# Fitting a minibinder to a bacterial TIR domain

The surface covered by this binder combines a helical stretch, where tyrosines lie among charged side chains, with neighbouring loops. It belongs to a TIR domain-containing protein from the Terrabacteria group. All structures and binding effects here are model predictions, and experiments might show something different.

The target sequence is: MSSNQPVKKPIEILFSYAREDEKLRDELEKGLSVLKRQNRIVCWHDRQISGGDPWEQAISSHLDTADIILLLVSRAFIASDYSNRVEVRYALERHEKGEVRVIPVILRQCDWHNEPFAKLQALPRDARPVTDWSNLDNALYDVVSGIKKVVVELEKGQ

The starting minibinder, with 64 residues, is: LREQLLKVARARVKKYSHDPGVKRILARYKRQIERARTEDALIRAFFRVLDASRDARRAEEAAQ

Computed backbone of the complex, before any changes:
């Protein structure tokens, strides 16, 4: 008798980030390449797919379907307008209900300890800003390792 | 803000146009975005759109 196991769906990861941080977002996503090739994750960052200015596209088209929302935190992210505040508010409320996993990734030194997500455990380790590490690849490796742990946890709940 | 949120809400109504029950619920919440008189009411109505869309997606996935 053949066993019919349902095909597991990839974990959906949404990047929420400021325009100024696109290069770091891209480098972080490259660090996830193995998980993507294994069909364990799919990554969304819709703002780059549309032809519009990222500021004018306030709300990701994947906000309501993501399993993990990565907040790429920098001064630009904190200073970004209204749509960022709406996304973050939605993400955090659903995180508190256990419906999505929100992970702050501290890209650059900034005053994030007064933000609503400050209570969450951040990446990289010790919430040390990615750009403060002496080697960017090591910082991103630490971030990717933290993300992978969450992916494994969520896969177990499938 | 209202127009940005309506753009998303309209897209969700269109996405579920094949399911009249879901479409009706999303359209109702979209009208709440249109009619909201405070920023908080506007944002809460928008979250209802997103929640209804998420629930519809999960129901479709469970049926596969």
């Amino acid at each position: 008798m053949s066993s019919n196991q349902p095909v597991k769906k990839p974990i959906e990861i949404l990047f929420s980030y400021a325009r100024e941080d696109e290069k770091l977002r891209d480098e972080l996503e490259k660090g996830l390449s193995v998980l993507k090739r294994q069909n364990r994750i799919v990554c969304w960052h819709d703002r780059q797919i549309s032809g519009g200015d990222p500021w004018e596209q306030a709300i990701s088209s994947h906000l309501d379907t993501a399993d993990i929302i990565l907040l790429l935190v920098s001064r630009a992210f904190i200073a970004s307008d209204y749509s960022n505040r709406v996304e973050v508010r939605y993400a955090l409320e659903r995180h508190e209900k256990g419906e999505v996993r929100v992970i702050p990734v501290i890209l650059r030194q900034c005053d994030w300890h007064n933000e609503p997500f400050a209570k969450l455990q951040a990446l990289p380790r010790d919430a040390r800003p990615v750009t403060d590490w002496s080697n960017l690849d090591n910082a991103l490796y630490d971030v990717v390792s933290g993300i992978k742990k969450v992916v494994v946890e969520l896969e177990k709940g499938q | 803000l209202r127009e940005q949120l309506l753009k998303v809400a309209r897209a969700r109504v269109k996405k579920y146009s094949h399911d009249p029950g879901v479409k009706r619920i999303l359209a109702r919440y979209k009208r709440q975005i249109e009619r909201a008189r405070t920023e908080d009411a506007l944002i809460r109505a928008f979250f209802r759109v997103l929640d209804a869309s998420r629930d519809a997606r999960r129901a479709e996935e469970a049926a596969q």

Every substitution is in the binder, and each mutant is compared with the current lead, initially the starting design.

## The face of the binder's third helix

Binder Ala41 has no steady contact, while Arg44 forms a salt bridge with target Glu93 near the like-charged Arg89. Is it true that alanine 41 to valine with arginine 44 to lysine changes predicted binding very little?

It is, and the lead stays. Neither new residue holds a steady contact. Losing an attraction and a repulsion together may roughly cancel out.

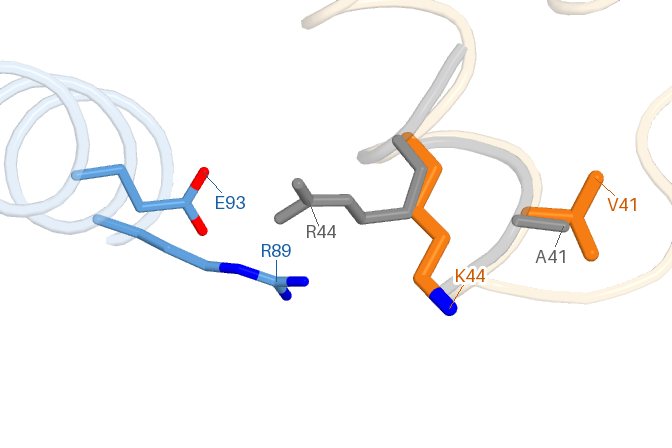
Arginine 44 to lysine and alanine 41 to valine with target Arg89 and Glu93, showing old side chains in gray, new ones in orange and target residues in blue. Each close-up shows one of several predicted models, with close polar atoms joined by dashes; the text counts only contacts that most of the models share.

Binder Ile43 rests on target Val86 and Arg89, and Arg54 pairs with target Glu99 near Arg94. Do isoleucine 43 to methionine and arginine 54 to methionine make a weaker binder?

Yes, a much weaker one is predicted. Met43 keeps its contacts and adds target Tyr82, while Met54 leans on Arg94 without a salt bridge. That lost charge pair is a plausible cause, though either substitution could contribute.

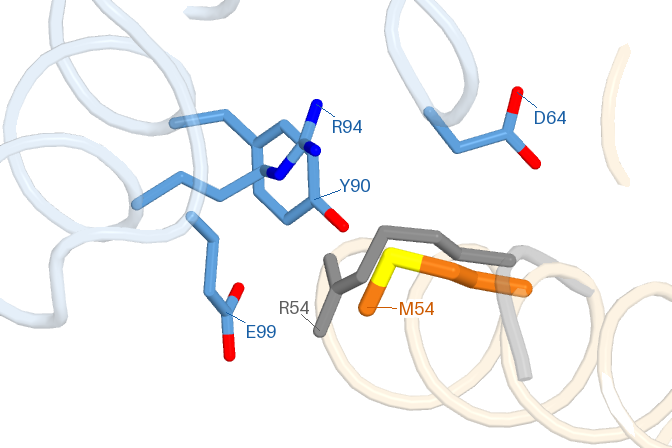
Arginine 54 to methionine beside target Asp64, Tyr90, Arg94 and Glu99.

Binder Val8 touches target Ile59, and Phe47 lies against target Val86, Arg89, Tyr90 and Glu93. Which way, if any, would valine 8 to methionine with phenylalanine 47 to arginine move binding?

Sharply downward, by prediction, with no reliable bound arrangement. Arginine probably suits the ring's place poorly, bringing positive charge near target Arg89, but Met8 may share the blame.

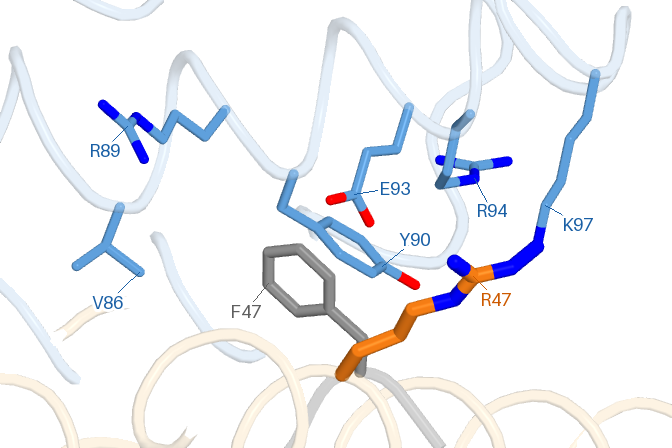
Phenylalanine 47 to arginine among target Val86, Arg89, Tyr90 and Glu93.

Binder Leu1 rests on target Tyr82. Are leucine 1 to arginine and phenylalanine 47 to leucine, at the same four-residue patch, expected to increase affinity?

No, a large decrease is expected, and the binder's placement is uncertain. Leucine is hydrophobic but may lack the ring's broad, flat surface; the effect of Arg1 is not separated here.

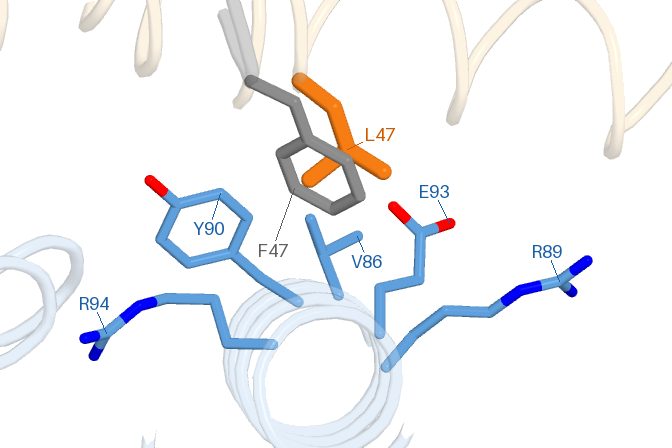
Phenylalanine 47 to leucine among target Val86, Arg89, Tyr90 and Glu93.

## Polar contacts around the interface

Binder Arg12 hydrogen-bonds to the backbone of target Ser61 and pairs with Asp64, while Arg54 pairs with target Glu99. Would a mutant with arginine 12 to lysine and arginine 54 to glutamate lose grip?

Yes, its predicted grip loosens greatly, leaving no dependable pose. Lysine preserves a charge, whereas Glu54 reverses one and would probably repel target Glu99.

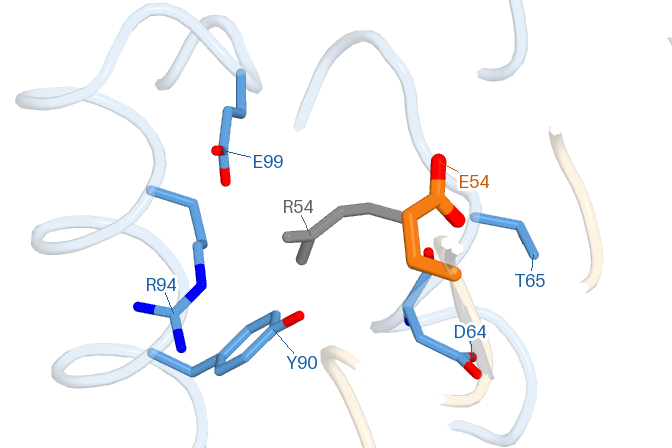
Arginine 54 to glutamate, overlaid on the earlier design's pose, near target Asp64, Arg94 and Glu99.

Binder Ser53 hydrogen-bonds to target Asp64, and the terminal Gln64 has no steady partner. With serine 53 to leucine and glutamine 64 to aspartate, is binding tightened or loosened?

Much loosened, in the model. Leu53 only grazes target Asp64, and the binder's tail stays unengaged. Binder Arg12, Leu50 and Arg57 also lose interactions, suggesting that bulk in place of a small hydroxyl disturbs the surrounding fit.

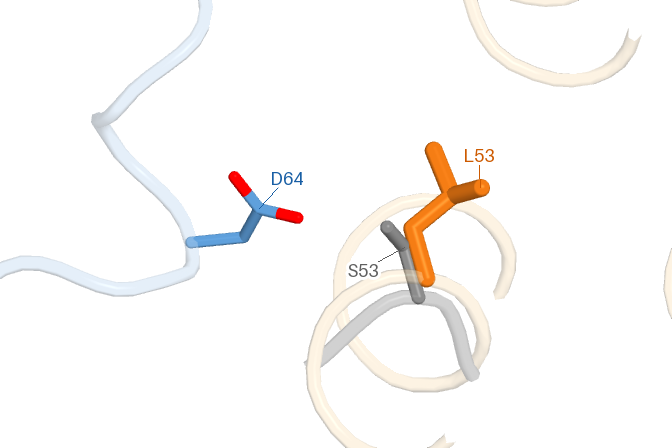
Serine 53 to leucine beside target Asp64.

Binder Asp51 hydrogen-bonds to target Tyr90 and pairs with Arg94, while Arg44 pairs with target Glu93. Is it true that arginine 44 to phenylalanine with aspartate 51 to asparagine has little effect?

No, predicted binding deteriorates greatly. Phe44 scarcely reaches target Arg89, and Asn51 keeps the hydrogen bond but loses the salt bridge. Since Lys44 gave up its bridge harmlessly, the missing charge at 51 is suspect, although the new ring could also hurt.

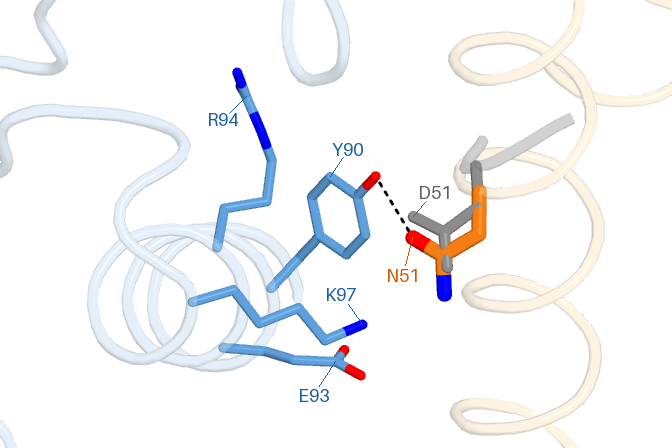
Aspartate 51 to asparagine near target Tyr90, Arg94 and Lys97.

Binder Asp40 forms a salt bridge with target Arg89, and Leu1 touches target Tyr82. Do leucine 1 to lysine and aspartate 40 to phenylalanine weaken binding?

They do, severely in the prediction, and no trustworthy complex emerges. Removing the partner of target Arg89 may explain this, but the two effects cannot be separated.

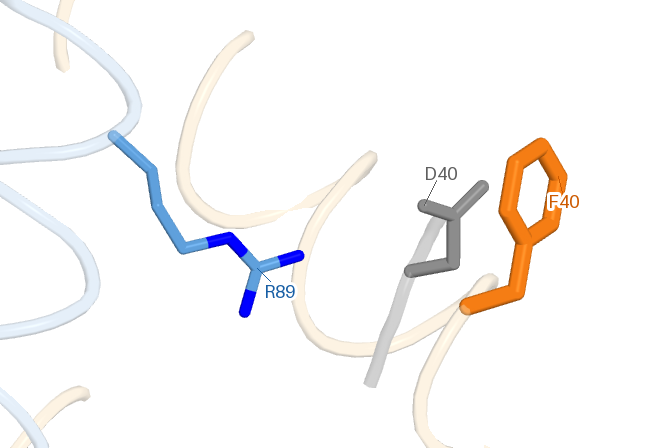
Aspartate 40 to phenylalanine beside target Arg89.

## Around target Asp64, Thr65 and Tyr90

Binder Leu50 nestles against target Leu63, Asp64 and Tyr90, while Arg12 holds target Ser61 and Asp64. In what direction, if any, would arginine 12 to lysine with leucine 50 to methionine move binding?

Upward, the model predicts, and this mutant becomes the current lead. Both residues keep their predecessors' contacts, while binder Arg54 trades its salt bridge with target Glu99 for a backbone hydrogen bond. Flexible methionine may fit better, though the contacts do not explain the gain. Lysine's acceptability here points to Glu54 as the earlier problem.

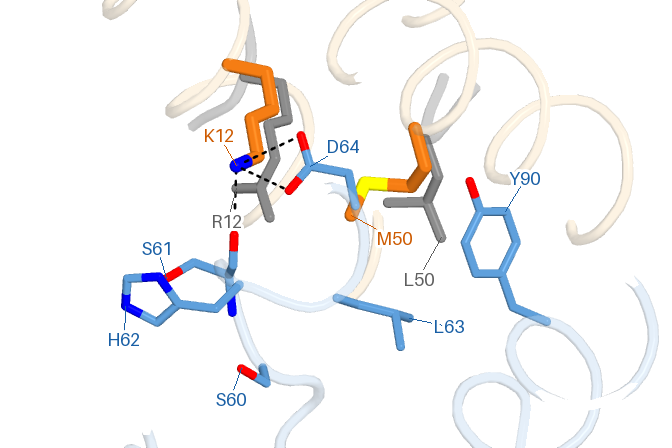
Leucine 50 to methionine and arginine 12 to lysine with target Ser61, Leu63, Asp64 and Tyr90.

Binder Phe47 still occupies the patch around target Tyr90, and Arg57 pairs with target Glu12 while touching and hydrogen-bonding to Thr65. Are phenylalanine 47 to tyrosine and arginine 57 to methionine expected to raise affinity?

No, a steep fall is expected. Tyr47 adds hydrogen bonds to the backbone of target Val86 and Tyr90, while Met57 merely rests on Thr65. The hydroxyl may be awkward to accommodate, or position 57 may prefer a polar side chain.

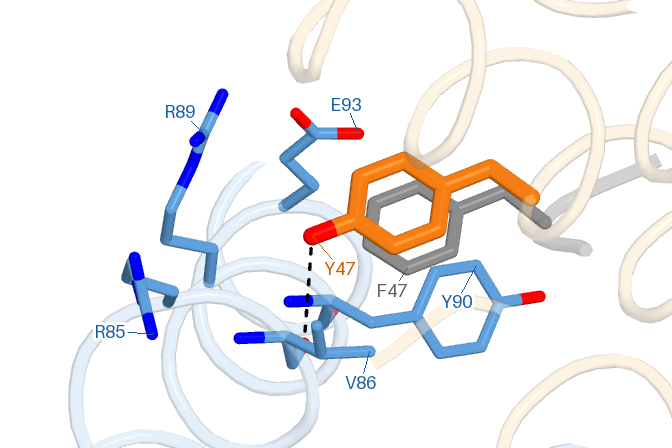
Phenylalanine 47 to tyrosine near target Val86, Arg89, Tyr90 and Glu93.

Next to Arg57, with its links to target Glu12 and Thr65, binder Arg58 just brushes target Glu99. Would arginine 57 to histidine with arginine 58 to methionine cost the binder its grip?

No, the predicted grip tightens, and both substitutions join the current lead. His57 only rests on target Thr65, and Met58 has no steady contact. Elsewhere, binder Asp51 gains a salt bridge with target Lys97 and a backbone hydrogen bond with Tyr90. Shedding two positive charges may help the helix settle against this lysine- and arginine-bearing surface.

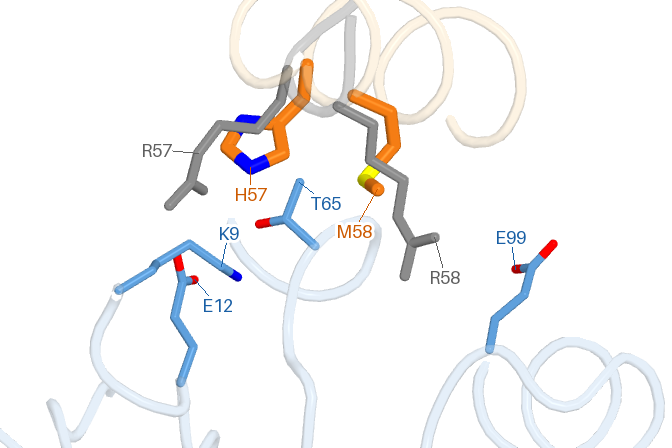
Arginine 57 to histidine and arginine 58 to methionine near target Lys9, Glu12, Thr65 and Glu99.

Binder Arg54 now touches target Asp64, Arg94 and Glu99, hydrogen-bonding to the first's backbone and pairing with the last, while His57 rests on target Thr65. Do arginine 54 to aspartate and histidine 57 to arginine tighten or loosen binding?

They loosen it greatly, by prediction, and the pose becomes uncertain. As with glutamate, an acid at 54 probably repels the target's nearby acids, though restoring Arg57 may add to the loss.

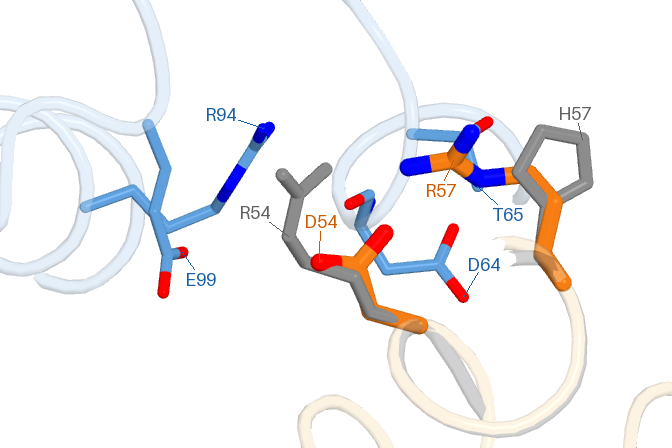
Arginine 54 to aspartate and histidine 57 to arginine, overlaid on the earlier design's pose, near target Asp64, Thr65, Arg94 and Glu99.

## The binder's first and third helices together

Binder Gln4 hydrogen-bonds to target Ser83, and His57 touches target Thr65. Is it true that glutamine 4 to threonine with histidine 57 to leucine barely changes binding?

No, predicted binding deteriorates. Thr4 touches target Ile59 instead, Leu57 stays on Thr65, and binder Asp40 and Arg44 lose their salt bridges. Threonine may be too short to reach Ser83, although Leu57 could also matter.

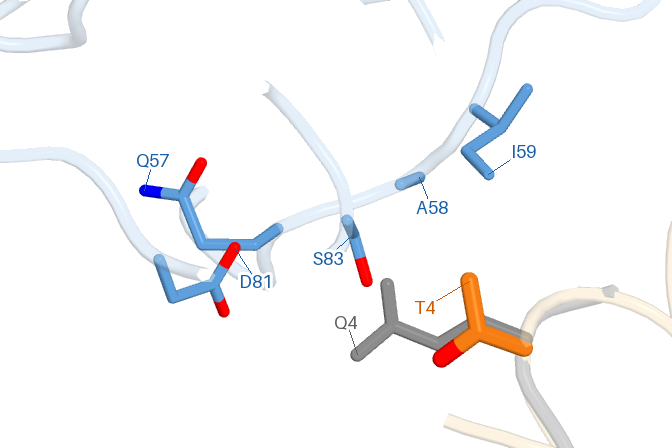
Glutamine 4 to threonine near target Gln57, Ile59 and Ser83.

In the lead, Gln4 bonds to target Ser83 and Phe47 covers target Arg89, Tyr90 and Glu93. Do glutamine 4 to asparagine and phenylalanine 47 to leucine make a weaker binder?

Yes, a far weaker one is predicted. Asn4 touches target Gln57 instead of Ser83, Leu47 misses Glu93, and binder Glu39 and Ile43 stop packing against target Tyr82. Both replacements seem too small to preserve the fit.

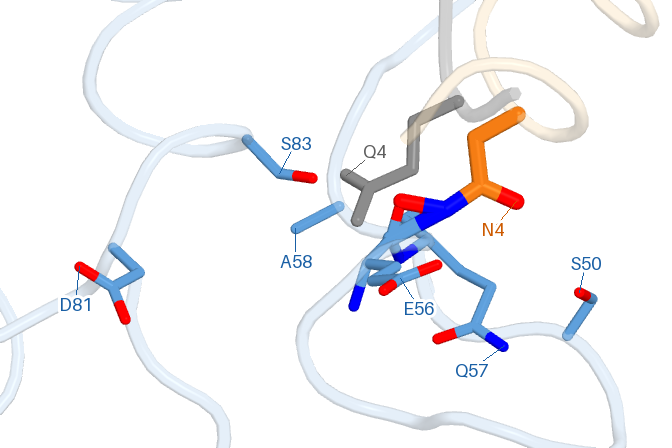
Glutamine 4 to asparagine near target Glu56, Gln57 and Ser83.

Binder Met50 sits against target Leu63, Asp64 and Tyr90, with His57 on Thr65. Which way would methionine 50 to leucine and histidine 57 to arginine, both starting residues, move binding?

Steeply downward, in the model. Leu50 keeps the same partners, and Arg57 regains target Glu12 but approaches the like-charged Lys9. Binder Asp51 and Arg54 lose backbone hydrogen bonds. At least one of Met50 and His57 evidently matters, perhaps by seating the helix.

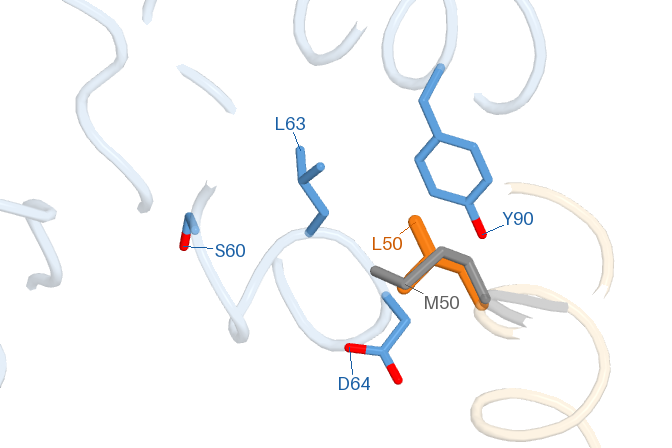
Methionine 50 to leucine beside target Leu63, Asp64 and Tyr90.

Binder Leu1 and Glu39 both touch target Tyr82, with Glu39 also hydrogen-bonding to it. Are leucine 1 to arginine and glutamate 39 to aspartate expected to increase affinity?

No, little change is expected, and the lead stays. Arg1 still lies on the tyrosine and Asp39 keeps the hydrogen bond, so this edge appears tolerant. That makes Leu47 the likelier cause of the earlier loss alongside Arg1.

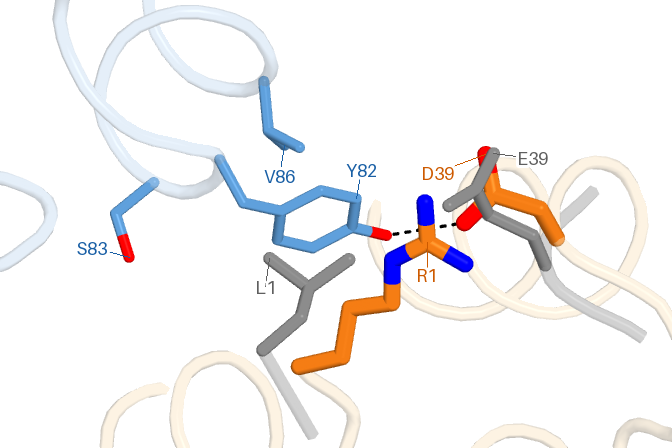
Leucine 1 to arginine and glutamate 39 to aspartate around target Tyr82, Ser83 and Val86.

Binder Phe46 covers target Ile59 and Val86, beside Phe47 on target Arg89, Tyr90 and Glu93. Would phenylalanine 46 to leucine with phenylalanine 47 to leucine loosen the grip?

Yes, the predicted loss is large, with no convincing bound arrangement. Removing both rings probably leaves the hydrophobic centre underfilled.

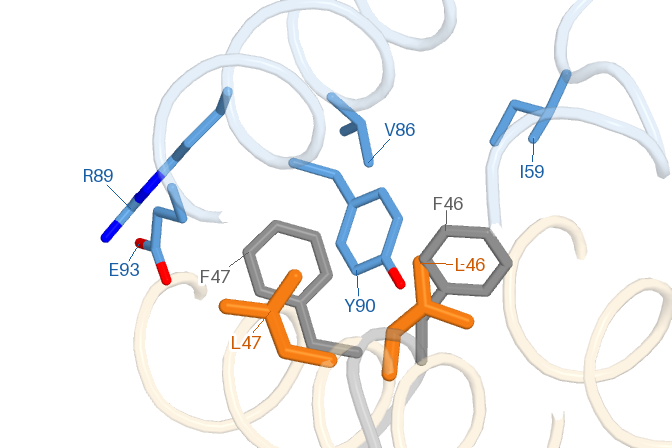
Phenylalanines 46 and 47 to leucine against target Ile59, Val86, Arg89, Tyr90 and Glu93.

## What this target wants

The best design carries arginine 12 to lysine, leucine 50 to methionine, arginine 57 to histidine and arginine 58 to methionine. It is predicted to bind far better than the starting design, with a confidently modelled interface.

Its sequence is: LREQLLKVARAKVKKYSHDPGVKRILARYKRQIERARTEDALIRAFFRVMDASRDAHMAEEAAQ

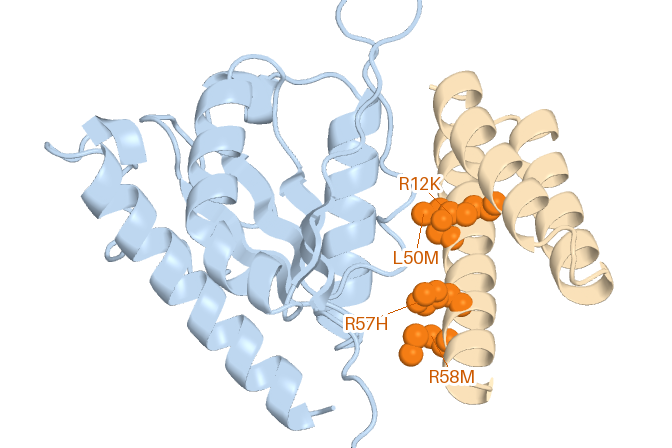
The final complex, with the target in pale blue, the binder in pale orange and side chains that differ from the start as orange spheres.

Because substitutions came in pairs, individual preferences remain inferences. The predictions favor a hydrophobic centre on the binder: Phe46 over target Ile59 and Val86, Phe47 against Arg89, Tyr90 and Glu93, and Met50 beside Leu63 and Tyr90. Every mutant replacing Phe47 fared much worse.

Around that centre, they favor acids at binder positions 40 and 51 facing the target's basic residues, and Lys12, small polar Ser53 and Arg54 around target Asp64 and Glu99. Gln4 supplies the reach to target Ser83, and His57 paired with Met58 is preferred to two arginines. Positions 1, 39, 41 and 44 accept some variation.

The predictions argue against acids at 54, bulk at 53, a shorter side chain at 4, and replacing the central phenylalanines, even when a substitute offers extra hydrogen bonds.